# Fitting a nanobody to a Brevundimonas gene transfer agent family protein

How can a binder cover greasy side chains while accommodating the charges among them? This mostly helical site on a Brevundimonas gene transfer agent family protein poses that problem to a nanobody.

Target sequence: MSDDRRGVVELPLGDRTIPLRFTWRAIDQLGRVGVIETLDLAASGKPGDMEALARLIVVASGGQVREEELLDGFGLPAAEAYLAVLKAWALASRRPSGVERAANPLIRLWTSLKTLWRRLFRSA

Starting nanobody: QLQLVESGGGLVQAGGSMRLSCAASGSSTNYVTGWHRQAPGKQRELVAAILSRTTYYDDSVKGRFTISRDNTKNTVYLQMNSLKVEDTAVYYCARVVTGRGKKVYWGQGTQVTVSS

The two are predicted to dock like this:
């Protein structure tokens, strides 16, 4: 079973490798629009960007690392980590079936992914 | 340092096909690449994007346009089939690079004109 089909992206952090995957449960922790806003902040270069990136990693790893480990312990490799998070988010994006569009929380996810794709090309 | 050069635009009849290329120079980094278009009197809009093997398409082009990349040539392509007059626009490629903040690099644009 290929990792890309399962939506998992491996992020090397020091001696560890952390699997990242955006499941519905993981996304629910950030709320309705929270993933996109957090990704936007993580990419911004503004204060709080590293905390936003760390939060995304905590959520996507299912809590396999803690925010404090990322910010205080590992020396988070921001570019590689952001790309890994973005890949995991992009892999979660699939066009839903027509039945799933009306009531499924994944439809809100896919709508958010369309917005994410558009926002990626905006200047900071 | 990073430059993006679009090529492949021109005049084509409706129903025809065209392939745009976006070559990047001086960079081995390949994060997110996207094609945008701007029609006369309209805002620039994202048409298609690619990250690794994952793609995005605007609803107006699904099934007709295909984005792909060739890492050995550091080039991203947009294959456009079944072209319509409303596809007429200047097409821009863009690359998103992250690190200490996000940077977006844009090409100069290539004109695509679809005649009826």
């Amino acid at each position: 079973m290929s990792d890309d089909r399962r939506g998992v992206v491996e992020l090397p952090l020091g001696d560890r490798t952390i699997p990242l995957r955006f499941t519905w449960r993981a996304i629910d922790q950030l709320g309705r629009v929270g993933v996109i806003e957090t990704l936007d902040l993580a990419a911004s270069g503004k204060p709080g960007d590293m905390e936003a990136l760390a939060r995304l990693i905590v959520v996507a790893s299912g809590g396999q690392v803690r925010e404090e480990e990322l910010l205080d312990g590992f020396g988070l490799p921001a570019a590689e980590a952001y790309l890994a998070v973005l890949k995991a988010w992009a892999l979660a994006s699939r066009r839903p079936s027509g039945v799933e569009r009306a009531a499924n929380p994944l439809i809100r996810l896919w709508t958010s992914l369309k917005t994410l794709w558009r926002r990626l090309f905006r200047s900071a | 340092q990073l430059q993006l050069v679009e090529s492949g635009g021109g005049l084509v009849q409706a129903g025809g096909s065209m392939r745009l290329s976006c070559a990047a120079s001086g960079s081995s980094t390949n994060y997110v690449t996207g094609w945008h278009r701007q029609a006369p009197g309209k805002q620039r809009e994202l048409v298609a994007a690619i990250l690794s093997r994952t793609t995005y398409y605007d609803d107006s082009v699904k099934g007709r346009f295909t984005i792909s990349r060739d890492n050995t040539k550091n080039t991203v392509y947009l294959q456009m089939n079944s072209l319509k007059v409303e596809d007429t626009a200047v097409y821009y490629c863009a690359r998103v690079v992250t690190g200490r903040g996000k940077k977006v690099y844009w090409g100069q644009g290539t004109q695509v004109t679809v005649s009826s």

All structures and binding outcomes here are computed predictions, not measurements. Each mutant carries one substitution in the nanobody and is compared with the incumbent, the best design so far, which stays unless beaten.

## Phenylalanine in place of Lys102

In CDR3, Lys102 hydrogen-bonds to the target backbone at Ala43, Arg119, Leu120 and Arg122. Is this mutant a predicted upgrade or downgrade for binding?

A downgrade. It cannot be placed reliably on the target, perhaps because phenylalanine lacks the ammonium group that suits backbone carbonyls.

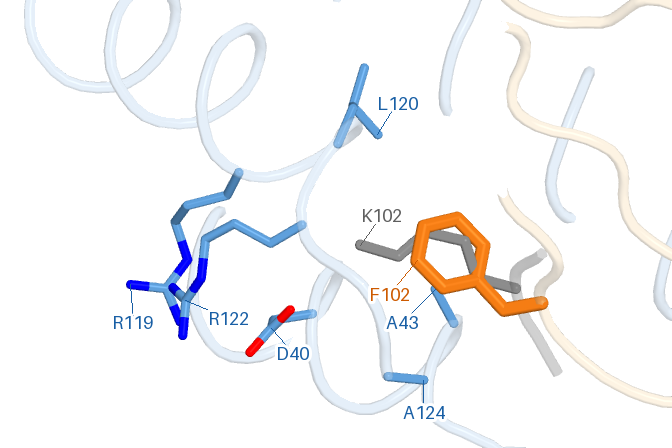
Phenylalanine (orange) in place of Lys102 (gray), overlaid on the earlier pose, with target Ala43, Arg119, Leu120 and Arg122 (blue). Here and below, any dashes link polar atoms that lie close in one sampled model; a bond that most other predictions lack is treated as absent in the text.

## Aspartate in place of Arg53

Arg53, in CDR2, only grazes target Asp4. Does reversing its charge leave predicted affinity intact?

No, predicted affinity actually increases, and this mutant becomes the incumbent. Asp53 has no consistent partner in this model, so contacts do not explain the gain.

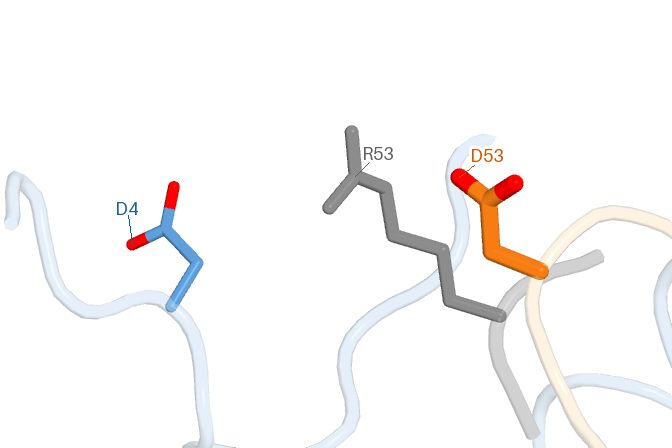
Aspartate in place of Arg53, with target Asp4.

## Threonine in place of Leu51

Leu51, in CDR2, rests against target Leu86, Lys87 and Trp117. Should we expect threonine to keep, gain or lose binding?

It is likely to lose binding heavily. No dependable pose emerges; a shorter, more polar side chain probably covers this patch poorly.

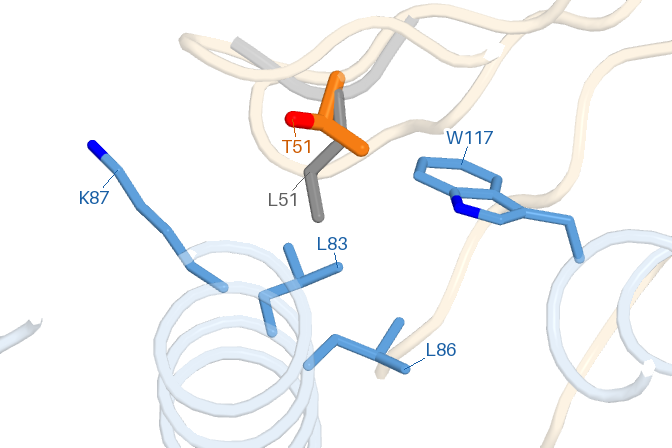
Threonine in place of Leu51, overlaid on the earlier pose, with target Leu86, Lys87 and Trp117.

## Phenylalanine in place of Thr98

Thr98, in CDR3, meets target Ala79, Tyr82 and Leu83. Would the nanobody bind better or worse with phenylalanine?

Neither; predicted binding is similar. The ring also reaches target Leu86, but nanobody Val32 loses target Trp117, possibly offsetting that addition.

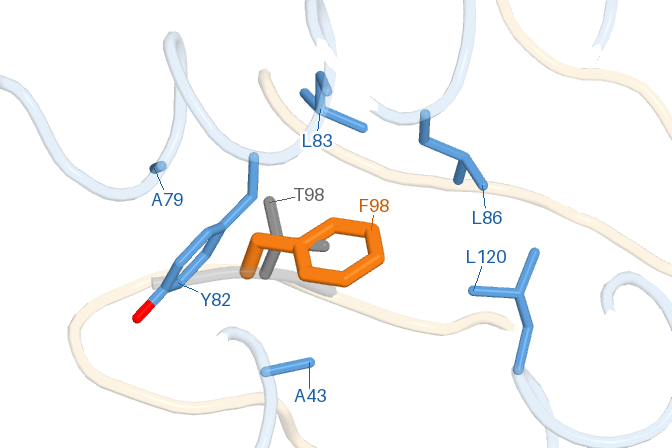
Phenylalanine in place of Thr98, with target Ala79, Tyr82, Leu83 and Leu86.

## Valine in place of Thr54

Thr54, in CDR2, skims target Lys87, Ala90, Leu91 and Trp117. Does valine confer improved recognition?

Yes, modelled recognition improves, and Val54 joins the incumbent. It settles against target Lys87 and Leu91, whose hydrocarbon portions probably suit a methyl better than a hydroxyl.

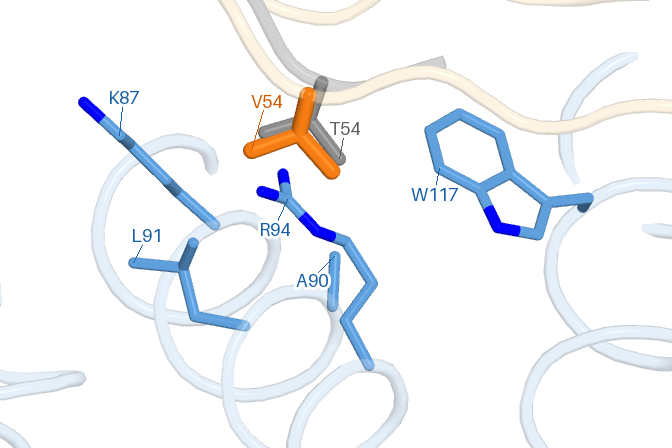
Valine in place of Thr54, with target Lys87 and Leu91.

## Phenylalanine in place of Thr98, with Val54 present

Thr98 now leans on target Tyr82. Should phenylalanine count as a gain-of-binding substitution in this background?

No, the predicted effect is neutral, and threonine stays. The ring adds target Ala79, Leu83 and Leu86, showing that wider contact need not improve a design.

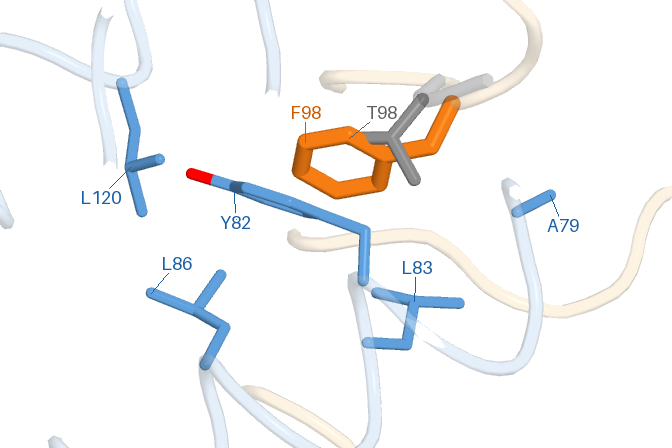
Phenylalanine in place of Thr98, with target Ala79, Tyr82, Leu83 and Leu86.

## Phenylalanine in place of Tyr56

Tyr56, in CDR2, lies against target Lys114 and Trp117. Is removing its hydroxyl an upgrade or a downgrade?

Neither; the prediction is a sideways move. Both contacts persist, suggesting that the ring does the work. Nanobody Ser52 gains a hydrogen bond to target Lys87 without evident benefit.

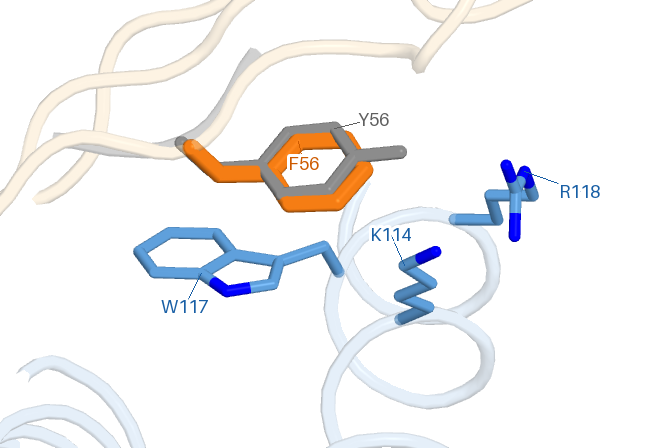
Phenylalanine in place of Tyr56, with target Lys114 and Trp117.

## Tyrosine in place of Gly99

Gly99, in CDR3, brushes target Ala78 and Ala79. Does tyrosine leave affinity intact?

No, computed affinity drops. Tyrosine finds no lasting partner, and the loop may need glycine's small size or backbone freedom.

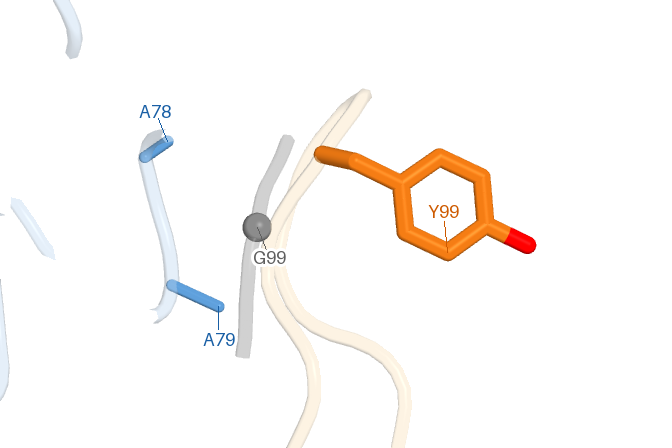
Tyrosine in place of Gly99, with target Ala78 and Ala79.

## Tryptophan in place of Asp53

In the current incumbent, Asp53 forms a salt bridge with target Lys87. Is the tryptophan mutant expected to keep, gain or lose binding?

A large loss is expected. Tryptophan gives up the bridge and merely grazes target Asp4, while nanobody Val54 and Val96 lose target Leu91 and Leu120, respectively. Lost charge and added bulk may both contribute.

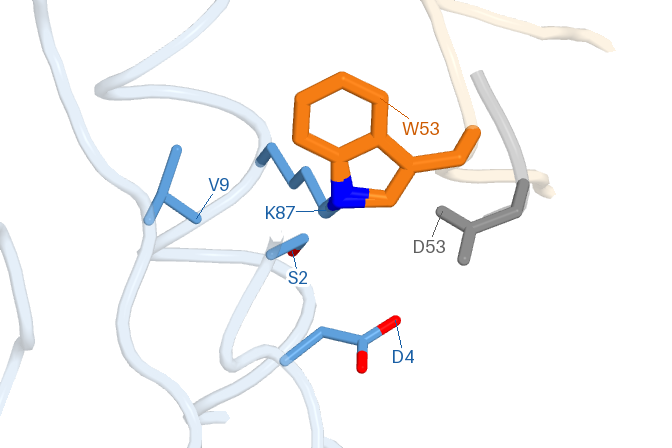
Tryptophan in place of Asp53, with target Asp4 and Lys87.

## Aspartate in place of Val54

Val54 sits against target Lys87 and Leu91. Would the nanobody bind better or worse with aspartate?

Worse, by prediction. Asp54 forms a salt bridge with target Arg94, and nanobody Leu51 reaches target Leu83. However, valine's packing and the bridge from nanobody Asp53 to target Lys87 disappear, apparently outweighing those additions.

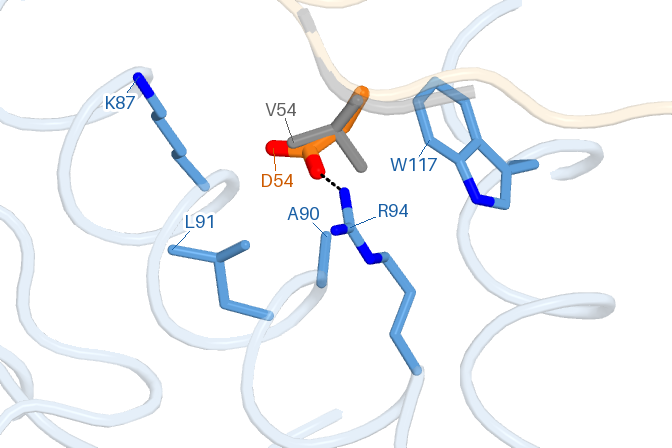
Aspartate in place of Val54, with target Lys87, Leu91 and Arg94.

## Valine in place of Ser28

Ser28, in CDR1, makes no sustained contact with the target. Does valine improve recognition?

No; predicted recognition is essentially unaffected. Valine finds no partner either, so this position probably lies outside the interface.

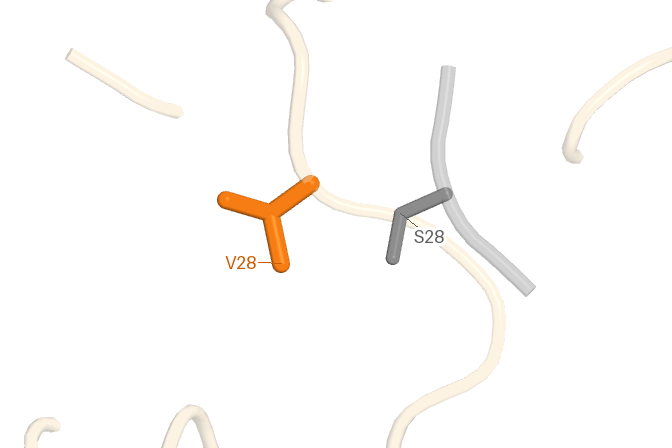
Valine in place of Ser28, with no target residue near enough to draw.

## Glutamine in place of Gly34

Gly34, in CDR1, lightly contacts target Phe121. Should this be considered a gain-of-binding mutant?

No, predicted binding falls sharply, and no reliable pose results. Glycine may leave room for the target's ring that glutamine would occupy.

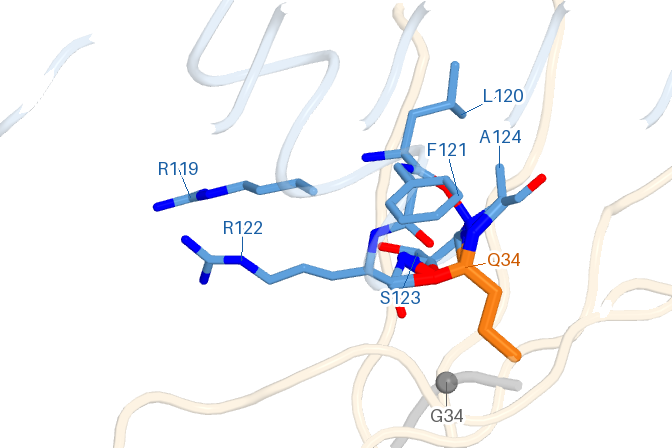
Glutamine in place of Gly34, with target Leu120, Phe121 and Arg122.

## Tyrosine in place of Leu51

Leu51 touches target Leu86, Lys87 and Trp117. For binding, is the larger tyrosine an upgrade or a downgrade?

A severe predicted downgrade. Tyrosine keeps target Lys87 and adds Leu83, but loses Leu86 and Trp117, suggesting a poor shape match. New contacts from nanobody Ser52 to target Lys87 and nanobody Thr98 to target Ala79 do not compensate.

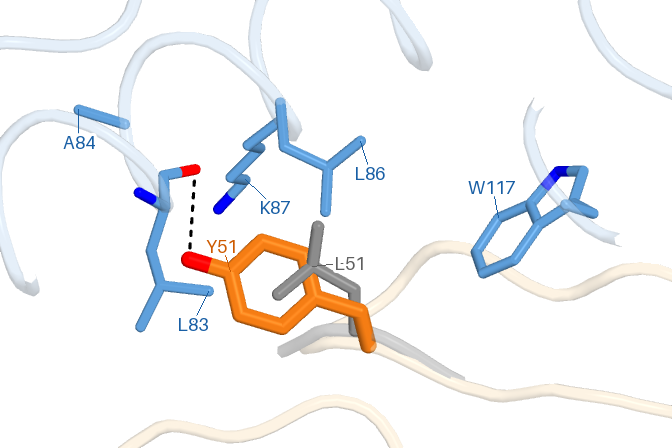
Tyrosine in place of Leu51, with target Leu83, Leu86, Lys87 and Trp117.

## Phenylalanine in place of Lys102, with Asp53 and Val54 present

Lys102 retains its hydrogen bonds to the target backbone and here touches target Ala124. Does phenylalanine leave affinity intact in this background?

No, predicted affinity drops steeply. The pose is again uncertain, so the loss of side-chain hydrogen bonds remains an inferred cause.

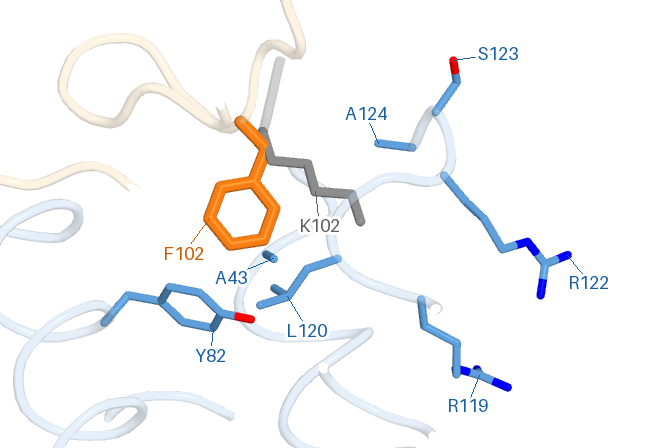
Phenylalanine in place of Lys102, overlaid on the earlier pose, with target Arg119, Leu120, Arg122 and Ala124.

## Aspartate in place of Thr33

Thr33, in CDR1, has only glancing contact with target Phe121. Is this mutant expected to keep, gain or lose binding?

It is likely to gain binding, and becomes the incumbent. Asp33 itself remains marginal, but nanobody Asn30 now meets target Ala79 and Glu80, and nanobody Leu51 reaches target Leu83. The benefit may be indirect, through a shift in CDR1.

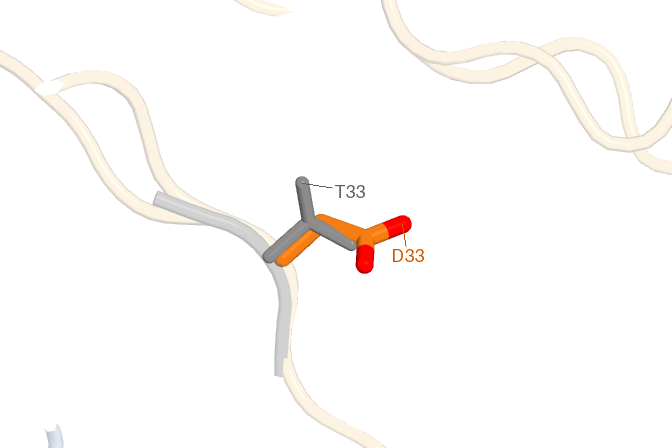
Aspartate in place of Thr33, with no target residue near enough to draw.

## Leucine in place of Asp53

Asp53 still pairs with target Lys87. Would the nanobody bind better or worse with leucine?

Far worse, as modelled. Leucine has no regular partner, and nanobody Thr98 loses its hydrogen bond to the backbone of target Ala79. Since leucine is much smaller than tryptophan, lost charge looks like their shared problem.

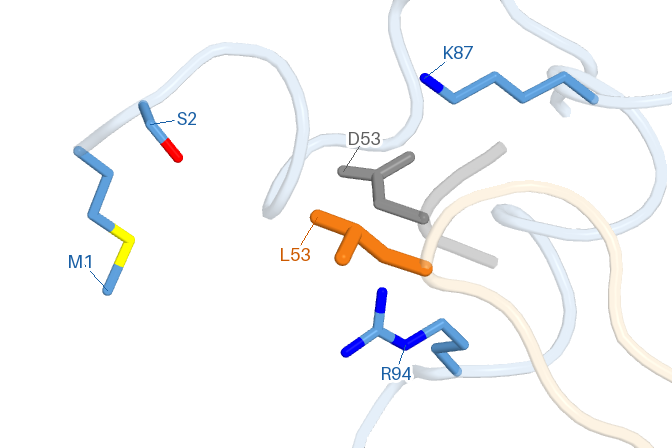
Leucine in place of Asp53, with target Lys87 and Arg94.

## Serine in place of Leu51

Leu51 now nestles against target Leu83, Leu86 and Lys87. Does serine confer improved recognition?

No, predicted recognition worsens greatly. Serine scarcely reaches target Leu83, and nanobody Val54 trades target Leu91 for Trp117. Serine is probably too small and polar for this patch.

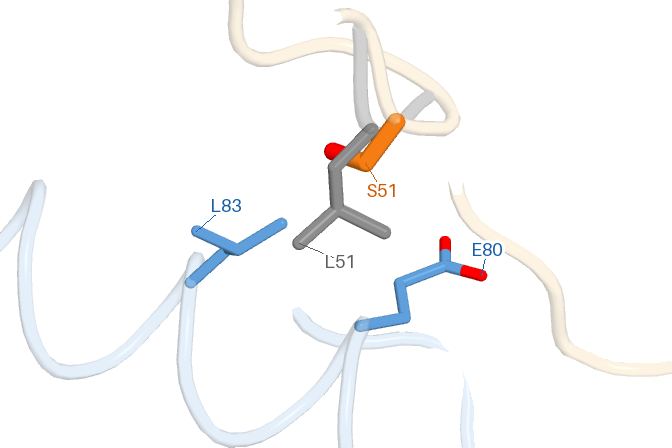
Serine in place of Leu51, the old nanobody overlaid on the new pose, with target Glu80 and Leu83.

## Asp33, Asp53 and Val54 together

The best design of the series carries aspartate in place of Thr33, aspartate in place of Arg53 and valine in place of Thr54. Its predicted binding ranks far above the start, with moderate confidence in the modelled interface.

Final nanobody: QLQLVESGGGLVQAGGSMRLSCAASGSSTNYVDGWHRQAPGKQRELVAAILSDVTYYDDSVKGRFTISRDNTKNTVYLQMNSLKVEDTAVYYCARVVTGRGKKVYWGQGTQVTVSS

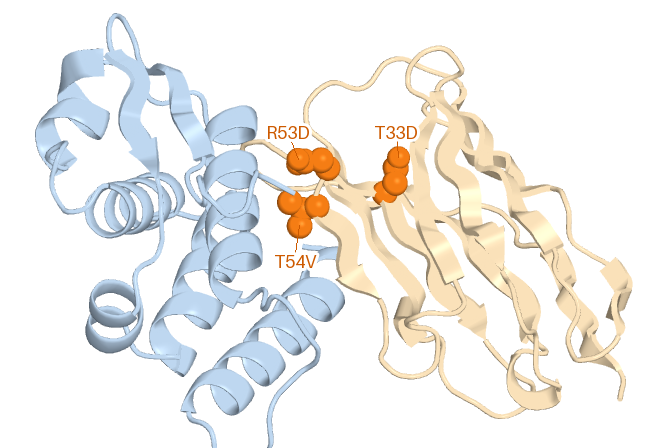
The final complex, with the target pale blue, the nanobody pale orange and the substituted side chains as orange spheres.

## What does this target want from a binder?

The predictions favor a largely nonpolar cradle for target Trp117, Leu120 and Phe121, built from nanobody Val32, His36, Leu46, Ala49, Tyr56, Ala94, Val96 and Val104. Of these, only position 56 is varied, and either tyrosine or phenylalanine serves.

Around target Lys87, they favor leucine at nanobody position 51, a negative charge at 53 and a small hydrophobic side chain at 54. They also favor nanobody Lys102 for hydrogen bonding to the target backbone, and Asp33, apparently indirectly. Nanobody Asp58, Asp59 and Arg100 form modelled salt bridges with target Arg118, Lys114 and Asp49, respectively, though no mutant tests them.

Within the nanobody, the predictions argue against bulk at Gly34 or Gly99, small polar or aromatic replacements for Leu51, hydrophobic ones for Asp53 or Lys102, and aspartate at 54. Extra hydrophobic surface at 28 or 98 brings no predicted gain.